# Side-chain recognition between a minibinder and an Armatimonas TPR protein

The target was a tetratricopeptide repeat (TPR) protein from Armatimonas.

Target sequence: MEFASWWGMMQLFHRPQPRVTVAQLLSWAEAQVARGVPRQAICQEWLQQHRCAGTPDLKSIYEQAERQLFGEMVARDLRGSELEKMRRTDEAIAEYEAIVADGFLGAHPYERLQALYLARGDYDSALRVSQARVRTLSLIRPPTPPSWDETPPLRLVAING

Starting binder sequence: GKAARIALKILLKEEKETREKIKKLKKEHKRLVKEGKPENKKRKRGLALIIASYKKLLKVILALIKLVIKQVIKDDEEDRKTGKPTN

In silico complex, binder last:
């Protein structure tokens, strides 16, 4: 078998229906975020894929990818809190604004940004953040059964962290 | 089942906190109205718009609560048919 023929054959066998890995999902997510897709929307899609996955291995892959991507938003929220404790308020605002742009479902960064903007008299930014929260929550759809048993309903449990 | 009841508790807490936030913002807005200073005109307008935004948020939270209550009722009916406790 010639090298080029063999290599082409291997690409065909590995291309259709590859086993999806967490690393592949996260790499794909970075490309979508670069195109303007909010990270939270990707998390909601992976929660649906987890619900519909036909094997425990595939369910686990989507669960891990979702937890890591969602965890990145939570980590930024925690960094924002730490920066506030250090009185590095502009840097805290930048962290919170980044996860608001991600469509984060948790209330904490929206409440912190509103408090910080109101303290500065920046009512336009405080209003924008409040409206972003309304839009984000208005797009939540309840998961279909049986997702209530496998995934936190509406992800509100994780949002308050 | 249990997941839907946990979600309901969280939404009820968020409803209460949102109502408290609206109350605090209305108090501050009323204070600015009573002061009557012309330099507070933009601040009064900004707070009024923020209050309206929180009222819209409250409506979304209440709609989600209704959906979750329906799911709790469905779960309880399924548990009664299968003999599982709902609490």
């Amino acid at each position: 078998m010639e090298f080029a023929s063999w290599w082409g054959m291997m690409q065909l066998f590995h291309r259709p229906q590859p086993r999806v890995t967490v690393a592949q999902l996260l790499s794909w997510a970075e490309a979508q975020v670069a195109r303007g897709v909010p990270r939270q929307a990707i998390c909601q899609e992976w929660l649906q894929q987890h619900r519909c996955a036909g094997t425990p291995d595939l369910k686990s892959i989507y669960e891990q990818a979702e937890r890591q991507l969602f965890g990145e938003m939570v980590a930024r929220d925690l960094r924002g809190s730490e920066l506030e404790k250090m009185r590095r308020t502009d840097e805290a605002i930048a962290e919170y604004e980044a996860i608001v742009a991600d469509g984060f479902l948790g209330a904490h960064p929206y409440e912190r940004l509103q408090a910080l903007y109101l303290a500065r008299g920046d009512y336009d930014s405080a209003l924008r953040v409040s409206q972003a929260r309304v839009r984000t929550l208005s797009l939540i759809r309840p998961p279909t059964p049986p997702s209530w048993d496998e995934t936190p309903p509406l992800r509100l449990v994780a949002i308050n962290g | 089942g249990k997941a839907a009841r946990i979600a309901l508790k969280i939404l009820l807490k968020e409803e209460k906190e949102t109502r408290e936030k609206i109350k605090k913002l209305k108090k501050e807005h009323k204070r600015l109205v009573k002061e009557g200073k012309p330099e507070n005109k933009k601040r009064k307008r900004g707070l009024a718009l923020i209050i309206a935004s929180y009222k819209k948020l409250l409506k979304v939270i209440l709609a989600l609560i209704k959906l979750v209550i329906k799911q709790v009722i469905k779960d309880d009916e399924e548990d009664r048919k299968t003999g599982k406790p709902t609490n």

Nothing was measured at the bench; all structures and effects on binding were predicted by a model.

## 1. Val60 to Ala

Mutating binder Val60 to Ala, in helix 2, was predicted to destabilize the complex severely. In the parent (the best design so far), valine rested against target Leu137, whereas the variant could not be placed reliably on the target. Alanine lacks two of valine's methyl groups and was probably too short to maintain this hydrophobic contact.

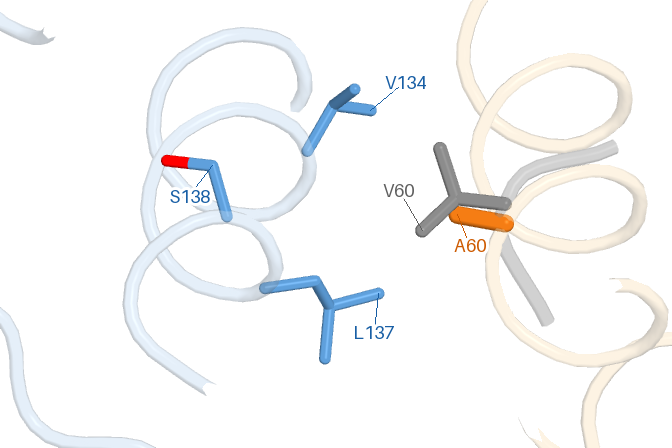
Binder Val60 to Ala, with the old side chain in gray, the new one in orange, and target Val134, Leu137 and Ser138 in blue. Here and below, any dashes link polar atoms that lie close in one sampled model; only those that persist from model to model count as bonds in the text.

## 2. Val60 to Ile

Val60 to Ile was also predicted to be harmful, though less so. The contact with target Leu137 again gave way to an uncertain binding arrangement. Since both a smaller and a larger hydrophobic residue fared worse, the site appeared to select for size, and valine stayed.

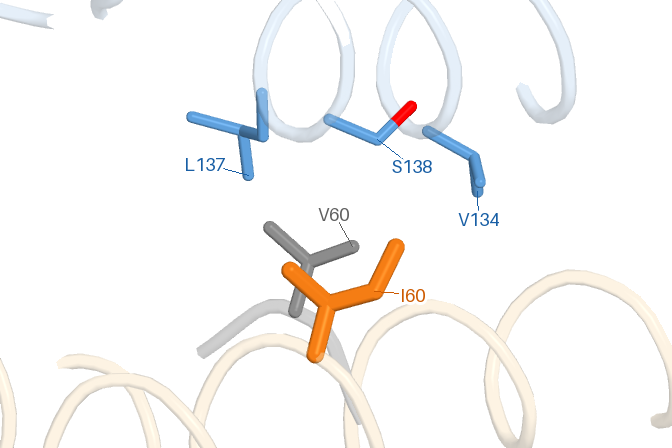
Binder Val60 to Ile beside target Val134, Leu137 and Ser138.

## 3. Leu64 to Tyr

One turn along helix 2, Leu64 to Tyr was predicted to destabilize the complex. Leucine had only grazed target Ile140 and Leu154, and the variant yielded no dependable model of binding. Light contact evidently did not guarantee room for a rigid aromatic ring.

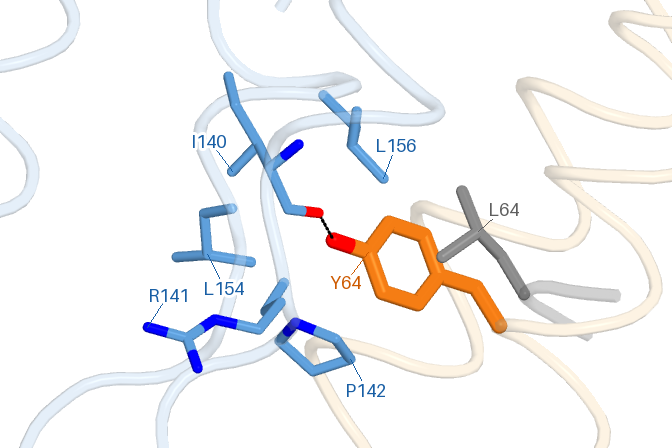
Binder Leu64 to Tyr with target Ile140, Pro142 and Leu154.

## 4. Ala7 to Tyr

A harmful effect was predicted for Ala7 to Tyr, in helix 1. Alanine had lain against target Pro153, but with tyrosine the binder's position became uncertain. The much larger side chain may have prevented a close approach. The starting design remained the parent.

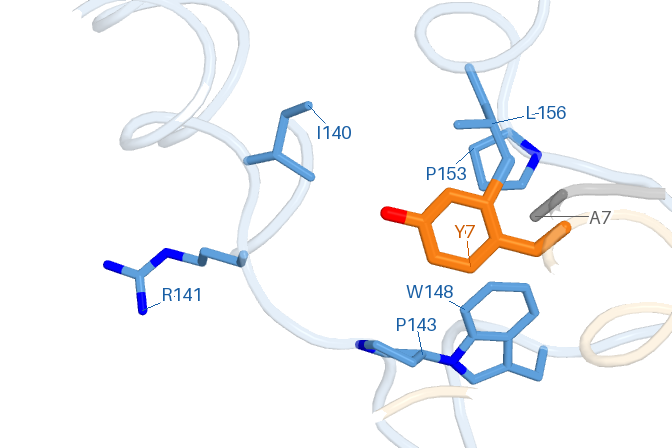
Binder Ala7 to Tyr near target Trp148, Pro153 and Leu156.

## 5. Val68 to Gln

Val68 to Gln, in helix 2, was predicted to stabilize the complex greatly. Valine had packed against target Trp148, while glutamine merely brushed target Thr151. Binder Gln71 also lost its contact with Trp148, and binder Leu11 gained one with target Val157.

A polar amide may have suited a partly exposed position better than valine did, although these contacts did not account for the size of the gain. The variant became the parent.

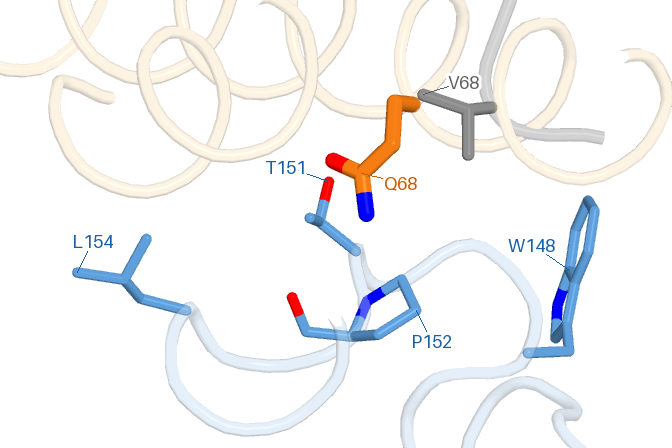
Binder Val68 to Gln with target Trp148, Thr151, Pro152 and Leu154.

## 6. Lys56 to Leu

In the new parent, Lys56 to Leu was predicted to be very harmful. This helix 2 lysine had lain against target Val134, and no convincing complex emerged with leucine. Lysine can pack through its methylene groups while its charged tip stays in water, a combination that the shorter, branched leucine may have been unable to replace.

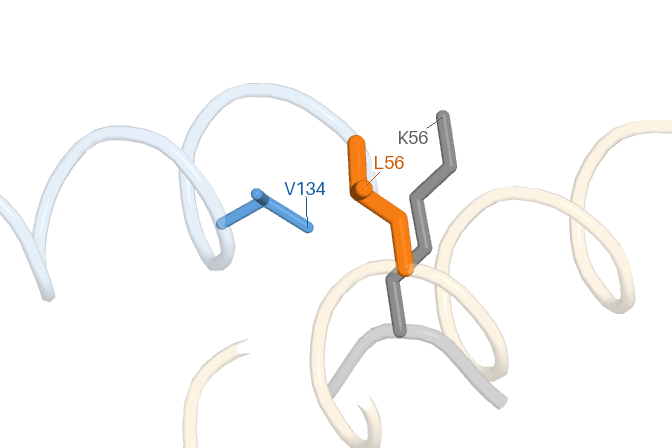
Binder Lys56 to Leu opposite target Val134.

## 7. Ser53 to Tyr

The model predicted strong destabilization for Ser53 to Tyr, also in helix 2. Serine had made glancing contact with Leu127, Ser130, Gln131 and Val134 along one target helix, whereas the variant had no well-defined placement. A tyrosine ring probably could not fit where the two helices passed so closely.

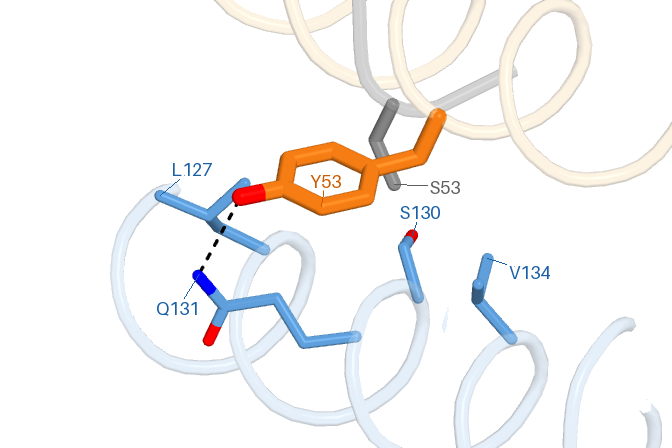
Binder Ser53 to Tyr facing target Leu127, Ser130, Gln131 and Val134.

## 8. Leu57 to Phe

Leu57 to Phe, on the next turn of helix 2, was predicted to destabilize the complex sharply. Leucine had nestled against target Arg133 and Val134; the contacts of phenylalanine could not be assigned with confidence. Both residues are hydrophobic, so the ring's bulk and flat shape were the likelier cause.

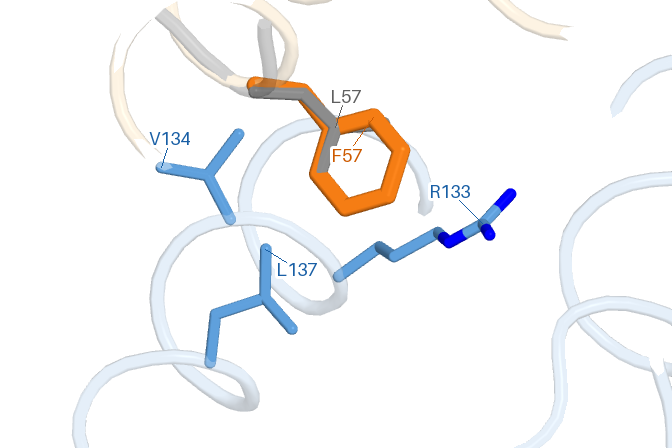
Binder Leu57 to Phe with target Arg133, Val134 and Leu137.

## 9. Leu64 to Ile

The mutation Leu64 to Ile was predicted to be harmful. In this parent, leucine packed against target Ile140, while isoleucine only skimmed target Leu137 and Pro152. Binder Tyr54 gained contact with target Ser130, but binder Leu11 left target Val157, and binder Glu14 lost a hydrogen bond to target Asn160. As the two residues are isomers, branching nearer the backbone probably gave a poorer fit to Ile140.

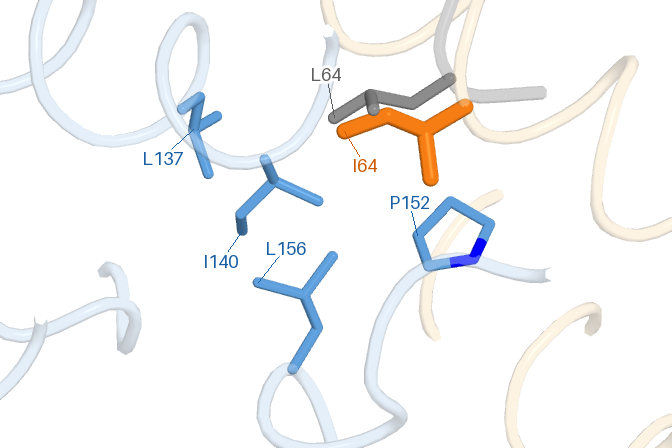
Binder Leu64 to Ile among target Leu137, Ile140, Pro152 and Leu156.

## 10. Ile6 to Asp

In helix 1, Ile6 to Asp was predicted to be harmless, with no clear benefit. Isoleucine had no consistent partner, and aspartate just reached target Val157. Binder Ile10 gained packing against target Leu156, while the Leu11 and Glu14 contacts lost in step 9 disappeared here too, suggesting that they were dispensable. The mutation was not carried forward.

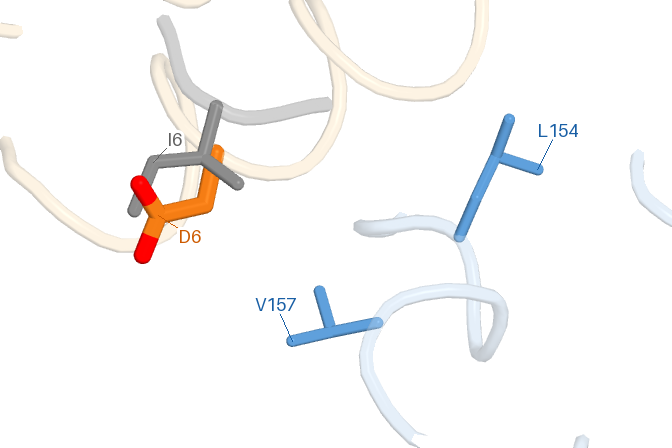
Binder Ile6 to Asp near target Leu154 and Val157.

## 11. Leu64 to Tyr, alongside Gln68

Repeated in the parent carrying Gln68, Leu64 to Tyr was predicted to be severely harmful. Leucine had been seated against target Ile140, and tyrosine once more left the binding geometry unresolved. Together with steps 3 and 9, this pointed to a preference for leucine's particular shape.

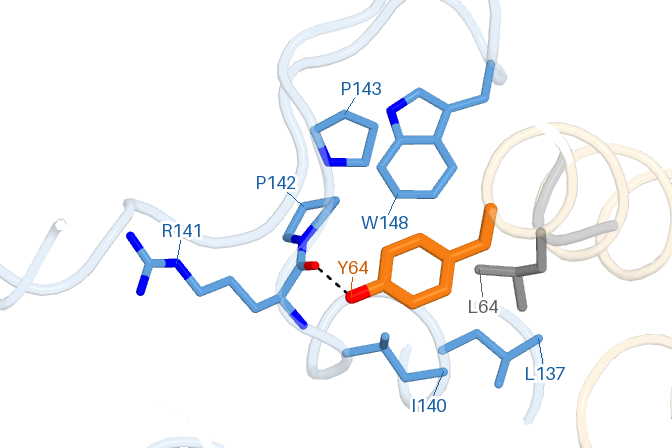
Binder Leu64 to Tyr with target Leu137, Ile140, Pro142 and Trp148.

## 12. Glu14 to His

Glu14 to His, in helix 1, was predicted to destabilize the complex greatly. Glutamate had formed a salt bridge with target Arg133 and a hydrogen bond with target Asn160. Histidine, usually neutral and fairly polar, may have given up the salt bridge without supplying anything in exchange, but no trustworthy structure was available to show this.

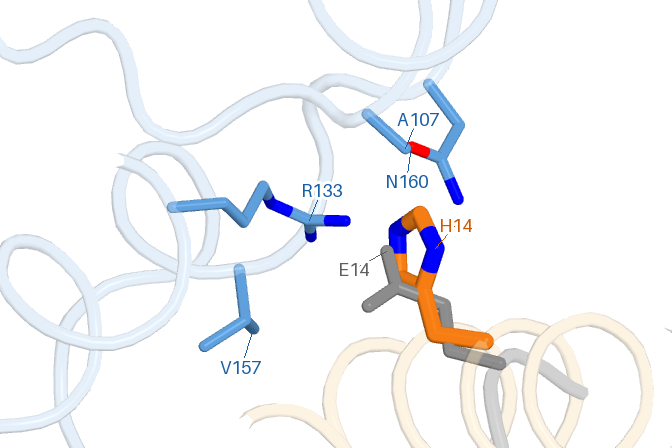
Binder Glu14 to His, with the variant laid onto the parent's pose, near target Ala107, Arg133, Val157 and Asn160.

## 13. Glu14 to Trp

Glu14 to Trp was predicted to stabilize the complex. In place of the polar bonds to target Arg133 and Asn160, tryptophan packed against target Leu105 and Leu137. The binder shifted, bringing its Ala7, Lys42 and Ile61 against target Pro145, Tyr123 and Leu137, respectively. Binder Leu11 parted from target Val157, and binder Glu17 no longer sat near the like charge of target Glu111.

The broad indole ring plausibly buried enough hydrophobic surface to repay the lost salt bridge, as the smaller histidine could not. Reduced repulsion may also have contributed. This variant became the parent.

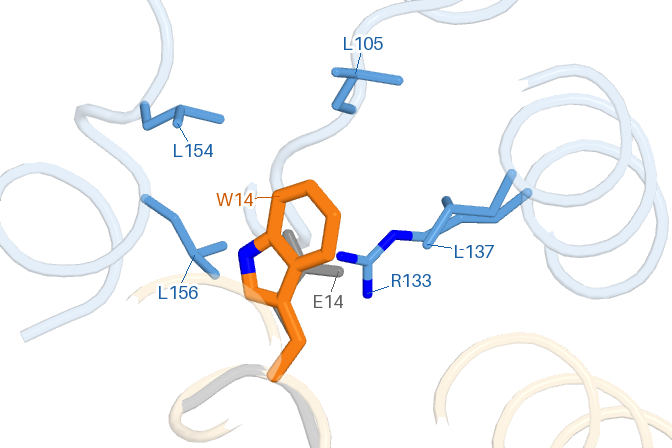
Binder Glu14 to Trp, with the old binder laid onto the new pose, near target Leu105, Arg133 and Leu137.

## 14. Lys2 to Arg

At the start of helix 1, Lys2 to Arg was predicted to be essentially neutral. Neither side chain made lasting contact with the target, and the positive charge was conserved. The parent kept its lysine.

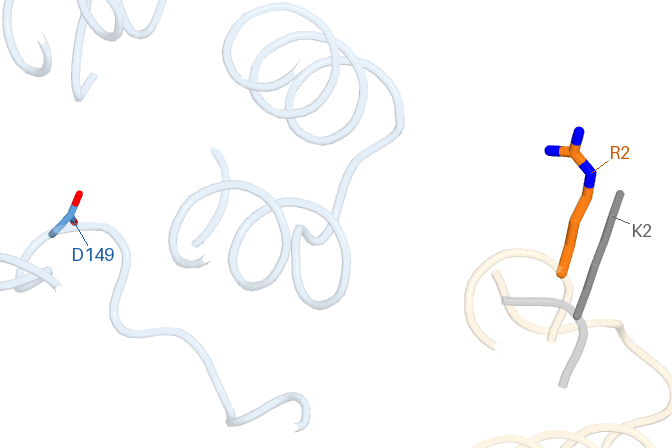
Binder Lys2 to Arg with target Asp149.

## 15. Tyr54 to Asp

Tyr54 to Asp, in helix 2, was predicted to be helpful. Tyrosine had both packed against and hydrogen-bonded to target Gln114; aspartate formed hydrogen bonds to target Gln114 and Ser130. The binder shifted again, and its Leu47 and Ile50 settled onto target Tyr123. The Ala7 and Lys42 contacts from step 13 were lost, and binder Lys21 approached the like charge of target Arg133.

The short carboxylate may have let the helices sit closer while satisfying both polar partners, outweighing those costs. The mutation was kept.

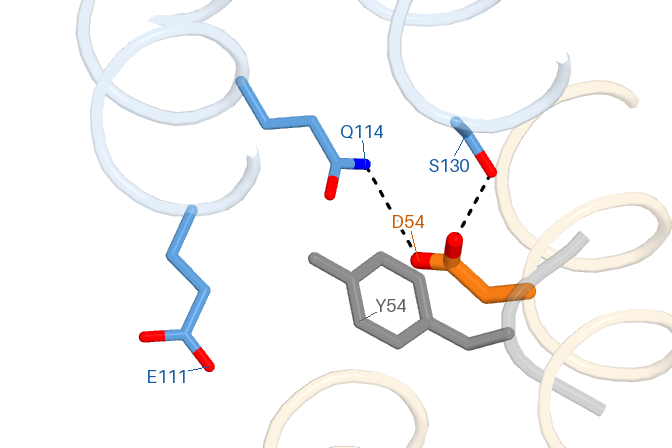
Binder Tyr54 to Asp with target Glu111, Gln114 and Ser130.

## What the predictions favored

The best design combined Val68 to Gln, Glu14 to Trp and Tyr54 to Asp. Its interface was modelled with confidence, and its complex was predicted to be far more stable than the starting one.

Final binder sequence: GKAARIALKILLKWEKETREKIKKLKKEHKRLVKEGKPENKKRKRGLALIIASDKKLLKVILALIKLQIKQVIKDDEEDRKTGKPTN

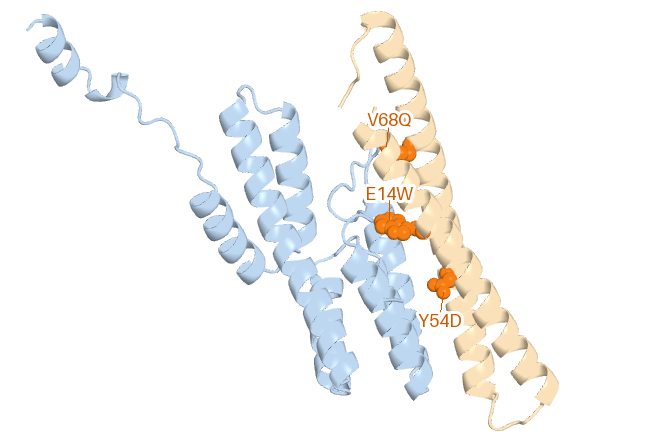
The final complex, with the target in pale blue, the binder in pale orange and the side chains that differ from the start as orange spheres.

The predictions favored a closely fitted, largely aliphatic face on binder helix 2. Its Arg43, Leu47, Leu49 and Ile50 covered the target patch of Tyr123, Ala126 and Leu127. Further along, binder Lys56, Leu57 and Val60 met target Arg133, Val134 and Leu137, while binder Leu64 and Leu67 reached the target loop at Ile140 and Pro142.

Between these patches, small polar residues were preferred, with binder Ser53 hydrogen-bonding to target Ser130, and Asp54 to both Ser130 and Gln114. On binder helix 1, position 14 did best with a large hydrophobic ring against target Leu105 and Leu137, and Lys21 also bonded to target Gln114. At binder position 68, glutamine was favored over valine.

The predictions argued against aromatic rings at binder positions 7, 53, 57 and 64, histidine at 14 and leucine at 56. Even conservative mutations of Val60 and Leu64 were disfavored, suggesting that this surface required the right side-chain shape as well as hydrophobicity.